Client: The target is an EthD domain-containing protein from Auricularia subglabra, possibly just one domain of it.

Target sequence: MPQLVKLSLYIKRKEGVSMEFFHKHWSGEHAKIIMGLPIAQKVLVKYCQYHVNSQQLAALSAITKPVHFDGVAEFWGRSYEDLAAFISDPEFIRLVWPDGEKFLDTAASEAFIGYEAVKHEVKVESEM

Starting minibinder: DESDEEEVEMILEMMEKLLKELEKLRKKFGGDPEEFVEEAEKIFKKFLKEYHDNNKGFPPSTRFFFRIFLQLLQAIFAELLQ

Predicted starting complex, target first:
Amino acid sequence: MPQLVKLSLYIKRKEGVSMEFFHKHWSGEHAKIIMGLPIAQKVLVKYCQYHVNSQQLAALSAITKPVHFDGVAEFWGRSYEDLAAFISDPEFIRLVWPDGEKFLDTAASEAFIGYEAVKHEVKVESEM
Amino acid sequence: DESDEEEVEMILEMMEKLLKELEKLRKKFGGDPEEFVEEAEKIFKKFLKEYHDNNKGFPPSTRFFFRIFLQLLQAIFAELLQ
């Protein structure tokens, strides 16, 4: 199996945007825009969103330092070239960038590029 | 909203121009990946500075995604050294 590369975007909620709107919009309309792009269907192997649970995180603050991101967008591709084509696609720029301005604080957000070394995995079937 | 659409079109034009410059550079230095990366970084810095100067800084999304794009290009070119 070829080793996949991963782009991780650690995102911060825009000031003035509620937690409810952030998670709902990101999971709904924003994700639909991204998955509706021909480039995404062509080059993305996997797209995941890690939604930070603010209530559970607050409970953990007594024993650990709080994180300052509200979520992680995760994109897997077969190569860095594919991920670069994804991010620089004209429709991504035209549709995803403006939508992100509705709920993201991109000045406070960060990105990482790398790969995953899977150490254990069991396929879990869902009735959803 | 017309102002947002004009900004998007300006960004798209800049991205097209940047990609064209990088392709020219790739053809010129295709046999020396390390030299290509050094020259590509100069081109990126020049484009970022030009955009910043002409648009009173960056919209937040522009700066964020350009930095991601540059990181990906640097990773691509680093793989050429192998």

What does the site look like?

Consultant: Target strands supply L7, L9, A111 and I113, beside helical residues including Y80, A84, I87, F92 and W97. Polar E81, R94, E101 and T106 also line the site, which binder helices 1 and 3 cover. All structures and binding changes here are computed by a model, not measured.

Client: What happens with binder mutations V8->W, P60->L and F65->M?

Consultant: They are expected to reduce affinity. Originally V8 touches target R94, the P60 backbone hydrogen-bonds to target T106, and F65 rests against target I87, F92 and W97. The candidate has no reliable pose, so its contacts cannot explain the decline.

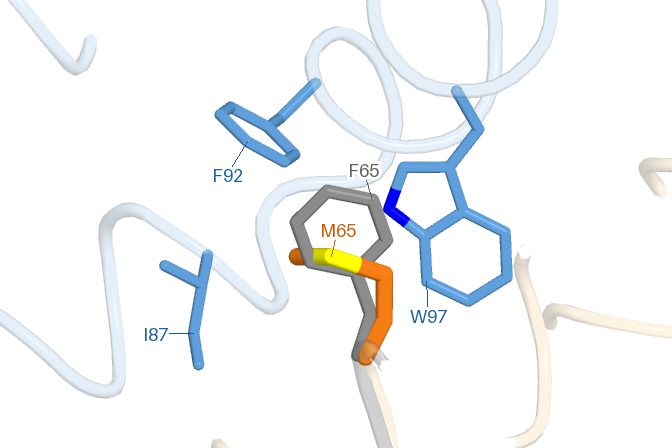
Binder F65->M near target I87, F92 and W97, with the old side chain gray, the new one orange and target residues blue. The close-ups each come from a single predicted structure, whose polar contacts are dashed; a bond that most other predictions lack is treated as absent in the text.

Client: And R63->M with E79->L?

Consultant: Predicted affinity stays about level. Binder position 63 has no lasting contact either way. L79 keeps touching target Y80 and removes a negative charge near target E81, but the salt bridge from binder E9 to target R94 disappears. These effects may cancel, or both may be minor.

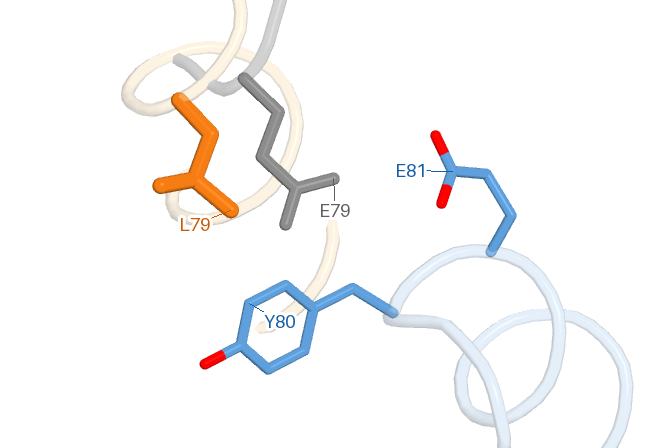
E79->L beside target Y80 and E81.

Client: What about F64->S, F65->Q and L72->E?

Consultant: This candidate is predicted to destabilize the complex severely. Binder F64 normally covers target L9, T106, S109 and E110, while L72 sits among target Y80, L83, A84 and I113. No dependable pose remains, plausibly because polar groups replace so much hydrophobic surface.

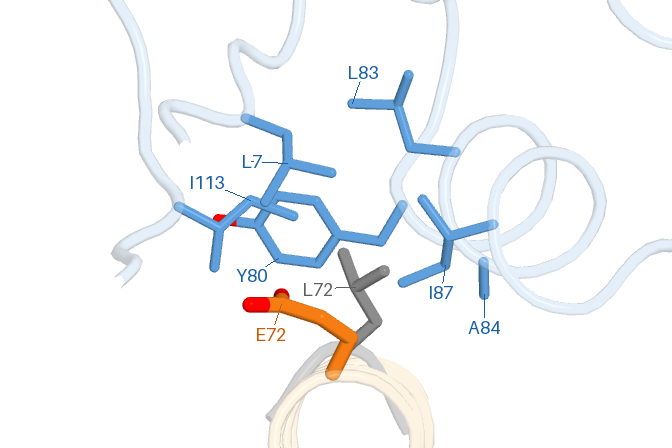
L72->E among target L7, Y80, L83, A84, I87 and I113.

Client: How do L72->K and E79->R fare?

Consultant: The pair is computed to be very unfavorable, and its placement is uncertain. Arginine could in principle complement target E81, but lysine brings a charge to the leucine's greasy pocket, the likelier problem.

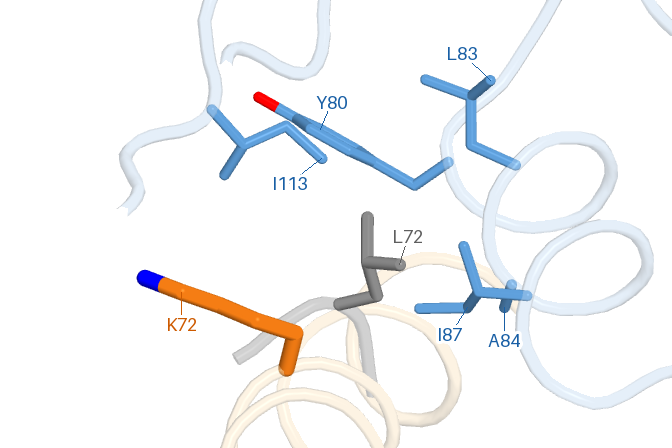
L72->K among target Y80, L83, A84, I87 and I113.

Client: Suppose we take V8->A, P60->S and I76->G.

Consultant: Little change in affinity is expected. Binder A8 still reaches target R94, and S60 hydrogen-bonds to target T106, as the proline backbone does. G76 gives up most of isoleucine's contact with target Y80 and E81, suggesting that contact is dispensable. The starting design remains the parent sequence.

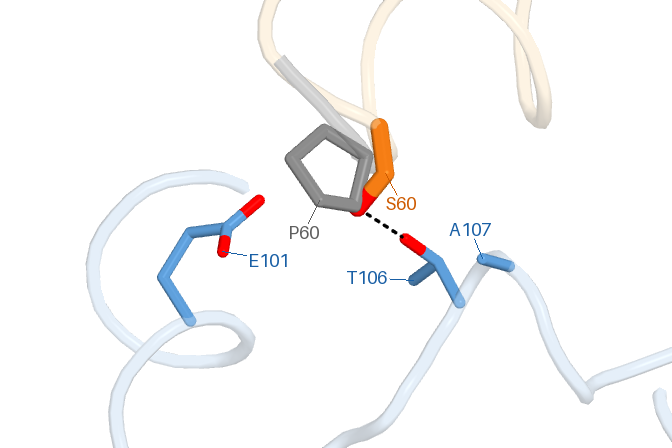
P60->S near target E101, T106 and A107.

Client: What of L48->T, T62->A and I76->G?

Consultant: These are expected to enhance affinity, and they enter the parent sequence. Binder position 48, in helix 2, stays off the target. A62 settles against target W97, which threonine only grazes, while G76 again largely releases target Y80 and E81. Binder R26 gains a salt bridge to target E81. Smaller side chains may allow closer seating, though no mutation earns the credit alone.

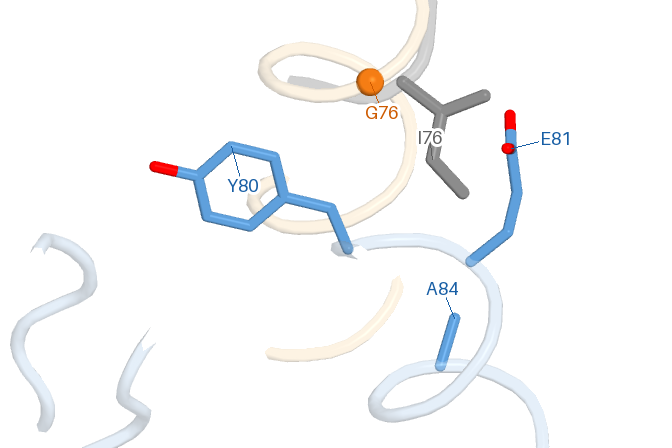
I76->G beside target Y80, E81 and A84.

Client: How about E9->D, N55->I and S61->T?

Consultant: The prediction is a strongly stabilized complex, so all three are carried forward. Binder D9 retains the salt bridge to target R94, and position 55 stays clear of the target. Like serine, T61 touches target W97 and hydrogen-bonds to target E101, but it also nestles against target T106, with side-chain and backbone hydrogen bonds. Adding a methyl while keeping the hydroxyl plausibly suits this partly polar spot, though the mutation is not tested alone.

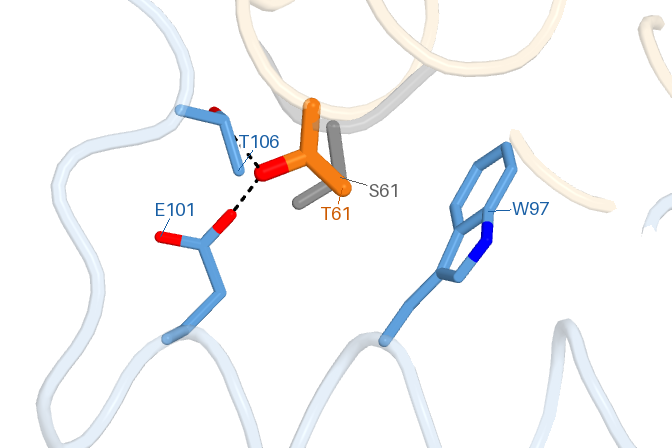
S61->T with target W97, E101 and T106.

Client: What do G30->P and F77->L do?

Consultant: They are expected to help, and both join the parent sequence. Neither binder position touches the target consistently, before or after, so contacts offer no explanation. Proline might stiffen the loop at position 30.

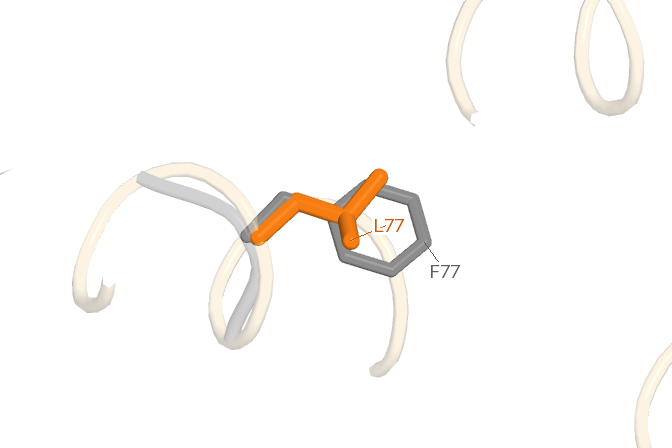
F77->L, with no target residue near enough to be drawn.

Client: And I68->E, F69->L and L72->I?

Consultant: A large drop in affinity is predicted. Binder L69 still meets target A84 and S88, and I72 even adds target L7 and Y80. However, E68 puts a carboxylate against target L7, I87 and A111, isoleucine's former partners. Burying that charge is probably costly, however intact the contacts look.

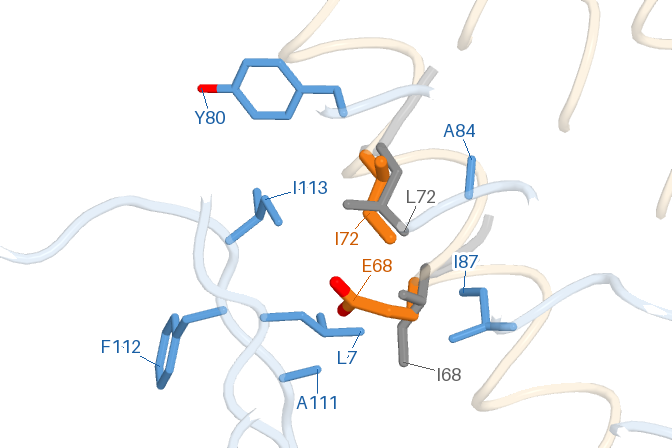
L72->I and I68->E amid target L7, Y80, A84, I87, A111, F112 and I113.

Client: What follows from R26->V, L72->N and E79->Q?

Consultant: Together they are expected to hurt badly. Binder V26 loses the salt bridge to target E81, while Q79 stays on target Y80. N72 loses target I87 and places a polar amide against target L83, A84 and I113. Both the missing ion pair and the poorly matched amide could contribute.

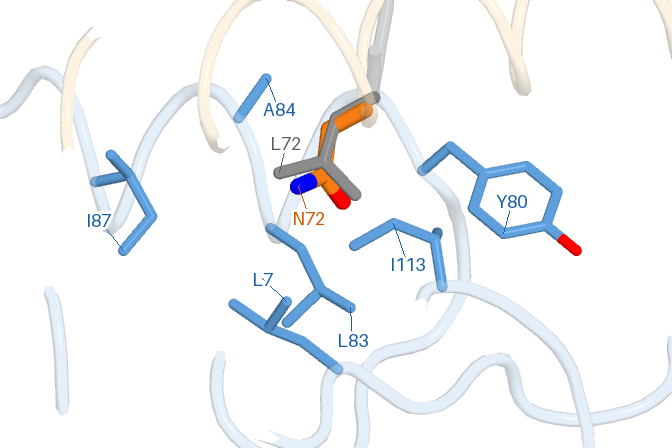
L72->N among target L7, Y80, L83, A84, I87 and I113.

Client: What about P60->S, A62->Q and L73->M?

Consultant: That combination is computed to be unfavorable. Binder S60 keeps target A107 and adds a hydrogen bond to target T106. Q62 and M73 preserve contact with target W97 and A84, respectively, but binder I11 comes off W97. The longer glutamine may disturb the fit around that ring.

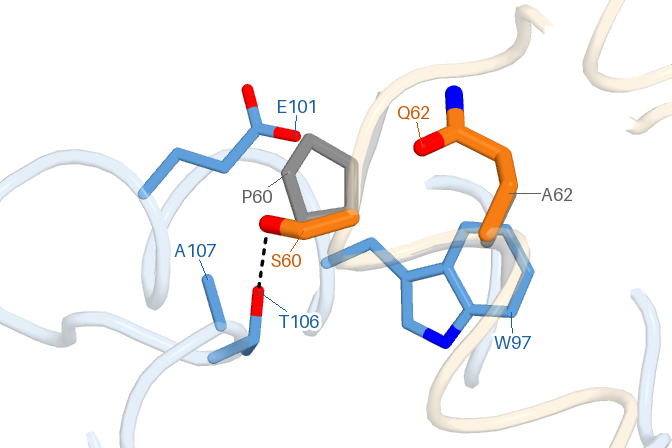
P60->S and A62->Q near target W97, E101, T106 and A107.

Client: How do F69->I, L72->M and E79->I turn out?

Consultant: Affinity is expected to fall sharply. In the parent sequence these positions cover the target helix from Y80 to S88, but the candidate has no trustworthy pose. All the replacements are hydrophobic, which suggests that shape matters too.

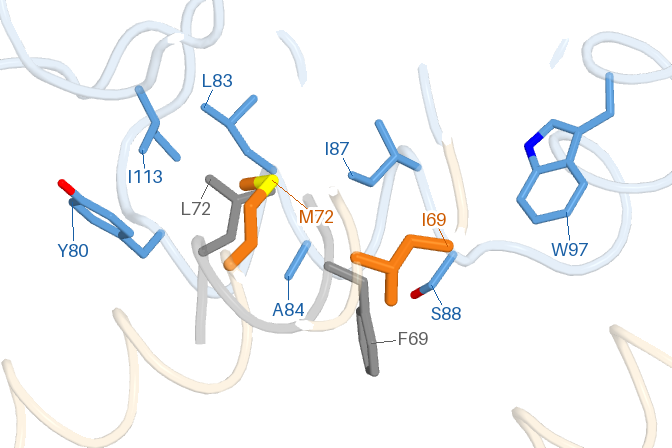
L72->M and F69->I near target Y80, L83, A84, I87, S88, W97 and I113.

Client: And M15->A with Q71->W?

Consultant: The complex is predicted to be greatly destabilized. Binder W71 spreads over target A111, F112 and I113, where glutamine only brushes I113, but binder L72 loses that residue. Meanwhile A15 gives up methionine's hold on target I93 and most of that on S88. The new ring may displace useful packing while alanine leaves a gap.

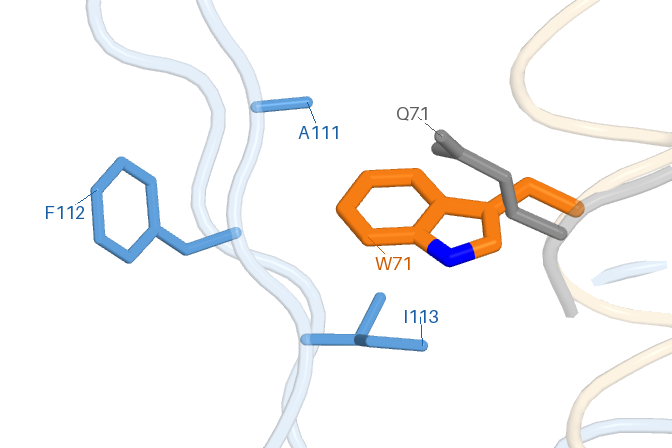
Q71->W against target A111, F112 and I113.

Client: What happens with P60->L, F65->M and I68->Q?

Consultant: They are computed to be highly unfavorable. Binder L60 stays on target A107, and M65 keeps target L9, F92 and W97 while adding I87. Q68 retains target A111 but loses L7 and I87, and binder T61 loses its backbone hydrogen bond to target T106. As with glutamate, a polar group at 68 seems a poor match.

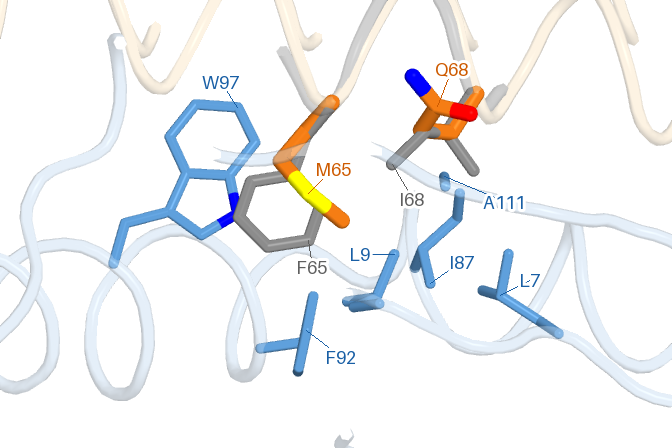
F65->M and I68->Q near target L7, L9, I87, F92, W97 and A111.

Client: How about D9->R, I11->L and F64->Y?

Consultant: Reduced affinity is the prediction. Binder R9 cannot pair with the likewise positive target R94, while L11 stays on target W97. Y64 hydrogen-bonds to the backbone of target E110 but leaves target L9. Binder V8 and M15 both lose target I93, so helix 1 may be seated less well.

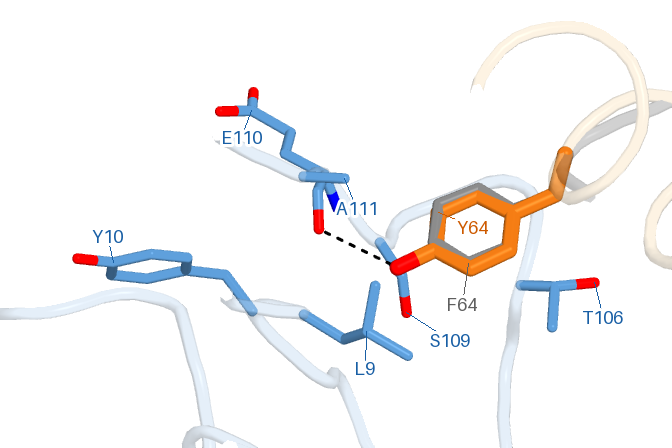
F64->Y near target L9, Y10, T106, S109, E110 and A111.

Client: What of I11->S and F58->D?

Consultant: Expect these to hurt considerably. Binder S11 still touches target W97, though serine offers the ring little nonpolar surface. Loop position 58 has no persistent target contact either way, so aspartate might act through the binder's own fold. The contacts leave the cause unresolved.

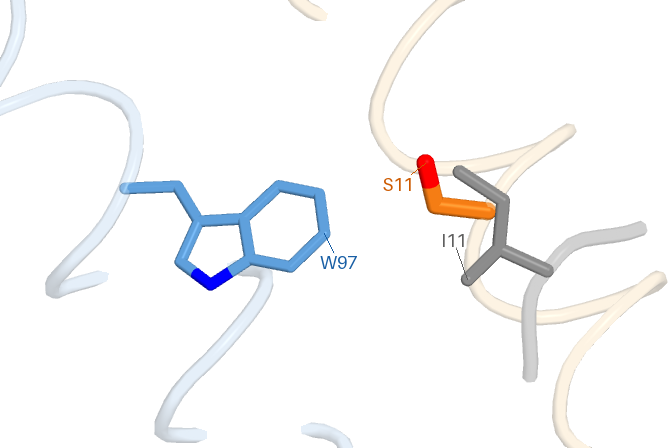
I11->S beside target W97.

Client: And E5->G, L12->F and F64->Y?

Consultant: The computed effect is roughly neutral, leaving the parent sequence unchanged. Binder G5 loses a marginal contact with target R94, and F12 keeps leucine's partners, target P90 and I93. Y64 again bonds to the target E110 backbone, this time retaining target L9, so tyrosine appears tolerable. Binder D9 loses its salt bridge, suggesting that link is not essential.

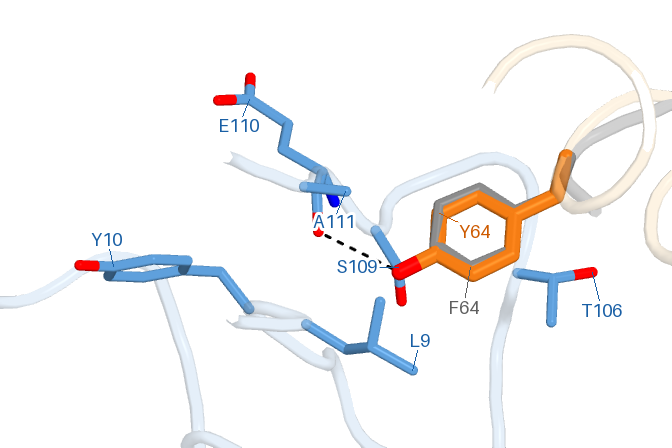
F64->Y alongside target L9, Y10, T106, S109, E110 and A111.

Client: What do T61->I, F65->E and L73->I do?

Consultant: They are predicted to destabilize the complex. Binder I61 keeps the backbone hydrogen bond to target T106 but has no hydroxyl for the side-chain bonds to target E101 and T106. E65 touches target W97 but abandons L9 and F92, and I73 hardly reaches target A84. Both polar and hydrophobic losses probably contribute.

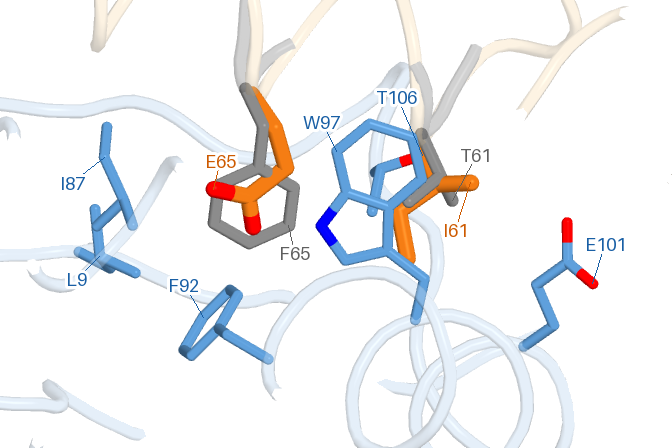
T61->I and F65->E near target L9, I87, F92, W97, E101 and T106.

Client: Which design comes out best overall?

Consultant: The one carrying E9->D, G30->P, L48->T, N55->I, S61->T, T62->A, I76->G and F77->L. Its interface is confidently modelled, and its predicted affinity is much higher than the starting design's.

Final sequence: DESDEEEVDMILEMMEKLLKELEKLRKKFPGDPEEFVEEAEKIFKKFTKEYHDNIKGFPPTARFFFRIFLQLLQAGLAELLQ

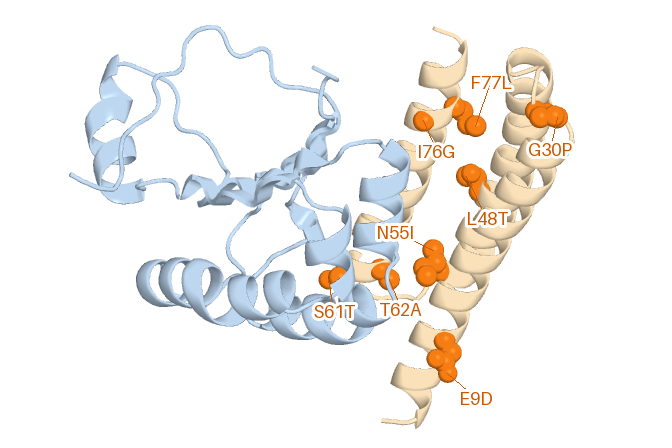
The whole final complex, with the target pale blue, the binder pale orange and side chains that differ from the start as orange spheres.

Client: So what does this target want from a binder?

Consultant: The predictions favor a hydrophobic face on binder helix 3: aromatics at 64, 65 and 69, isoleucine at 68 against target L7, I87 and A111, and leucine at 72 against target L83, A84, I87 and I113. Beside it, they favor threonine at 61, bonding to target E101 and T106, and a small alanine at 62 against target W97. On helix 1, nonpolar residues at 11, 12 and 15 cover target W97, P90 and I93, while binder D9 and R26 complement target R94 and E81.

They disfavor charged or polar groups at binder 65, 68 and 72, shrinking 11 or 15, and a bulky ring at 71. Even hydrophobic swaps at 72 appear only in candidates predicted to bind much more weakly. Because mutations come in groups, each positional preference remains an inference.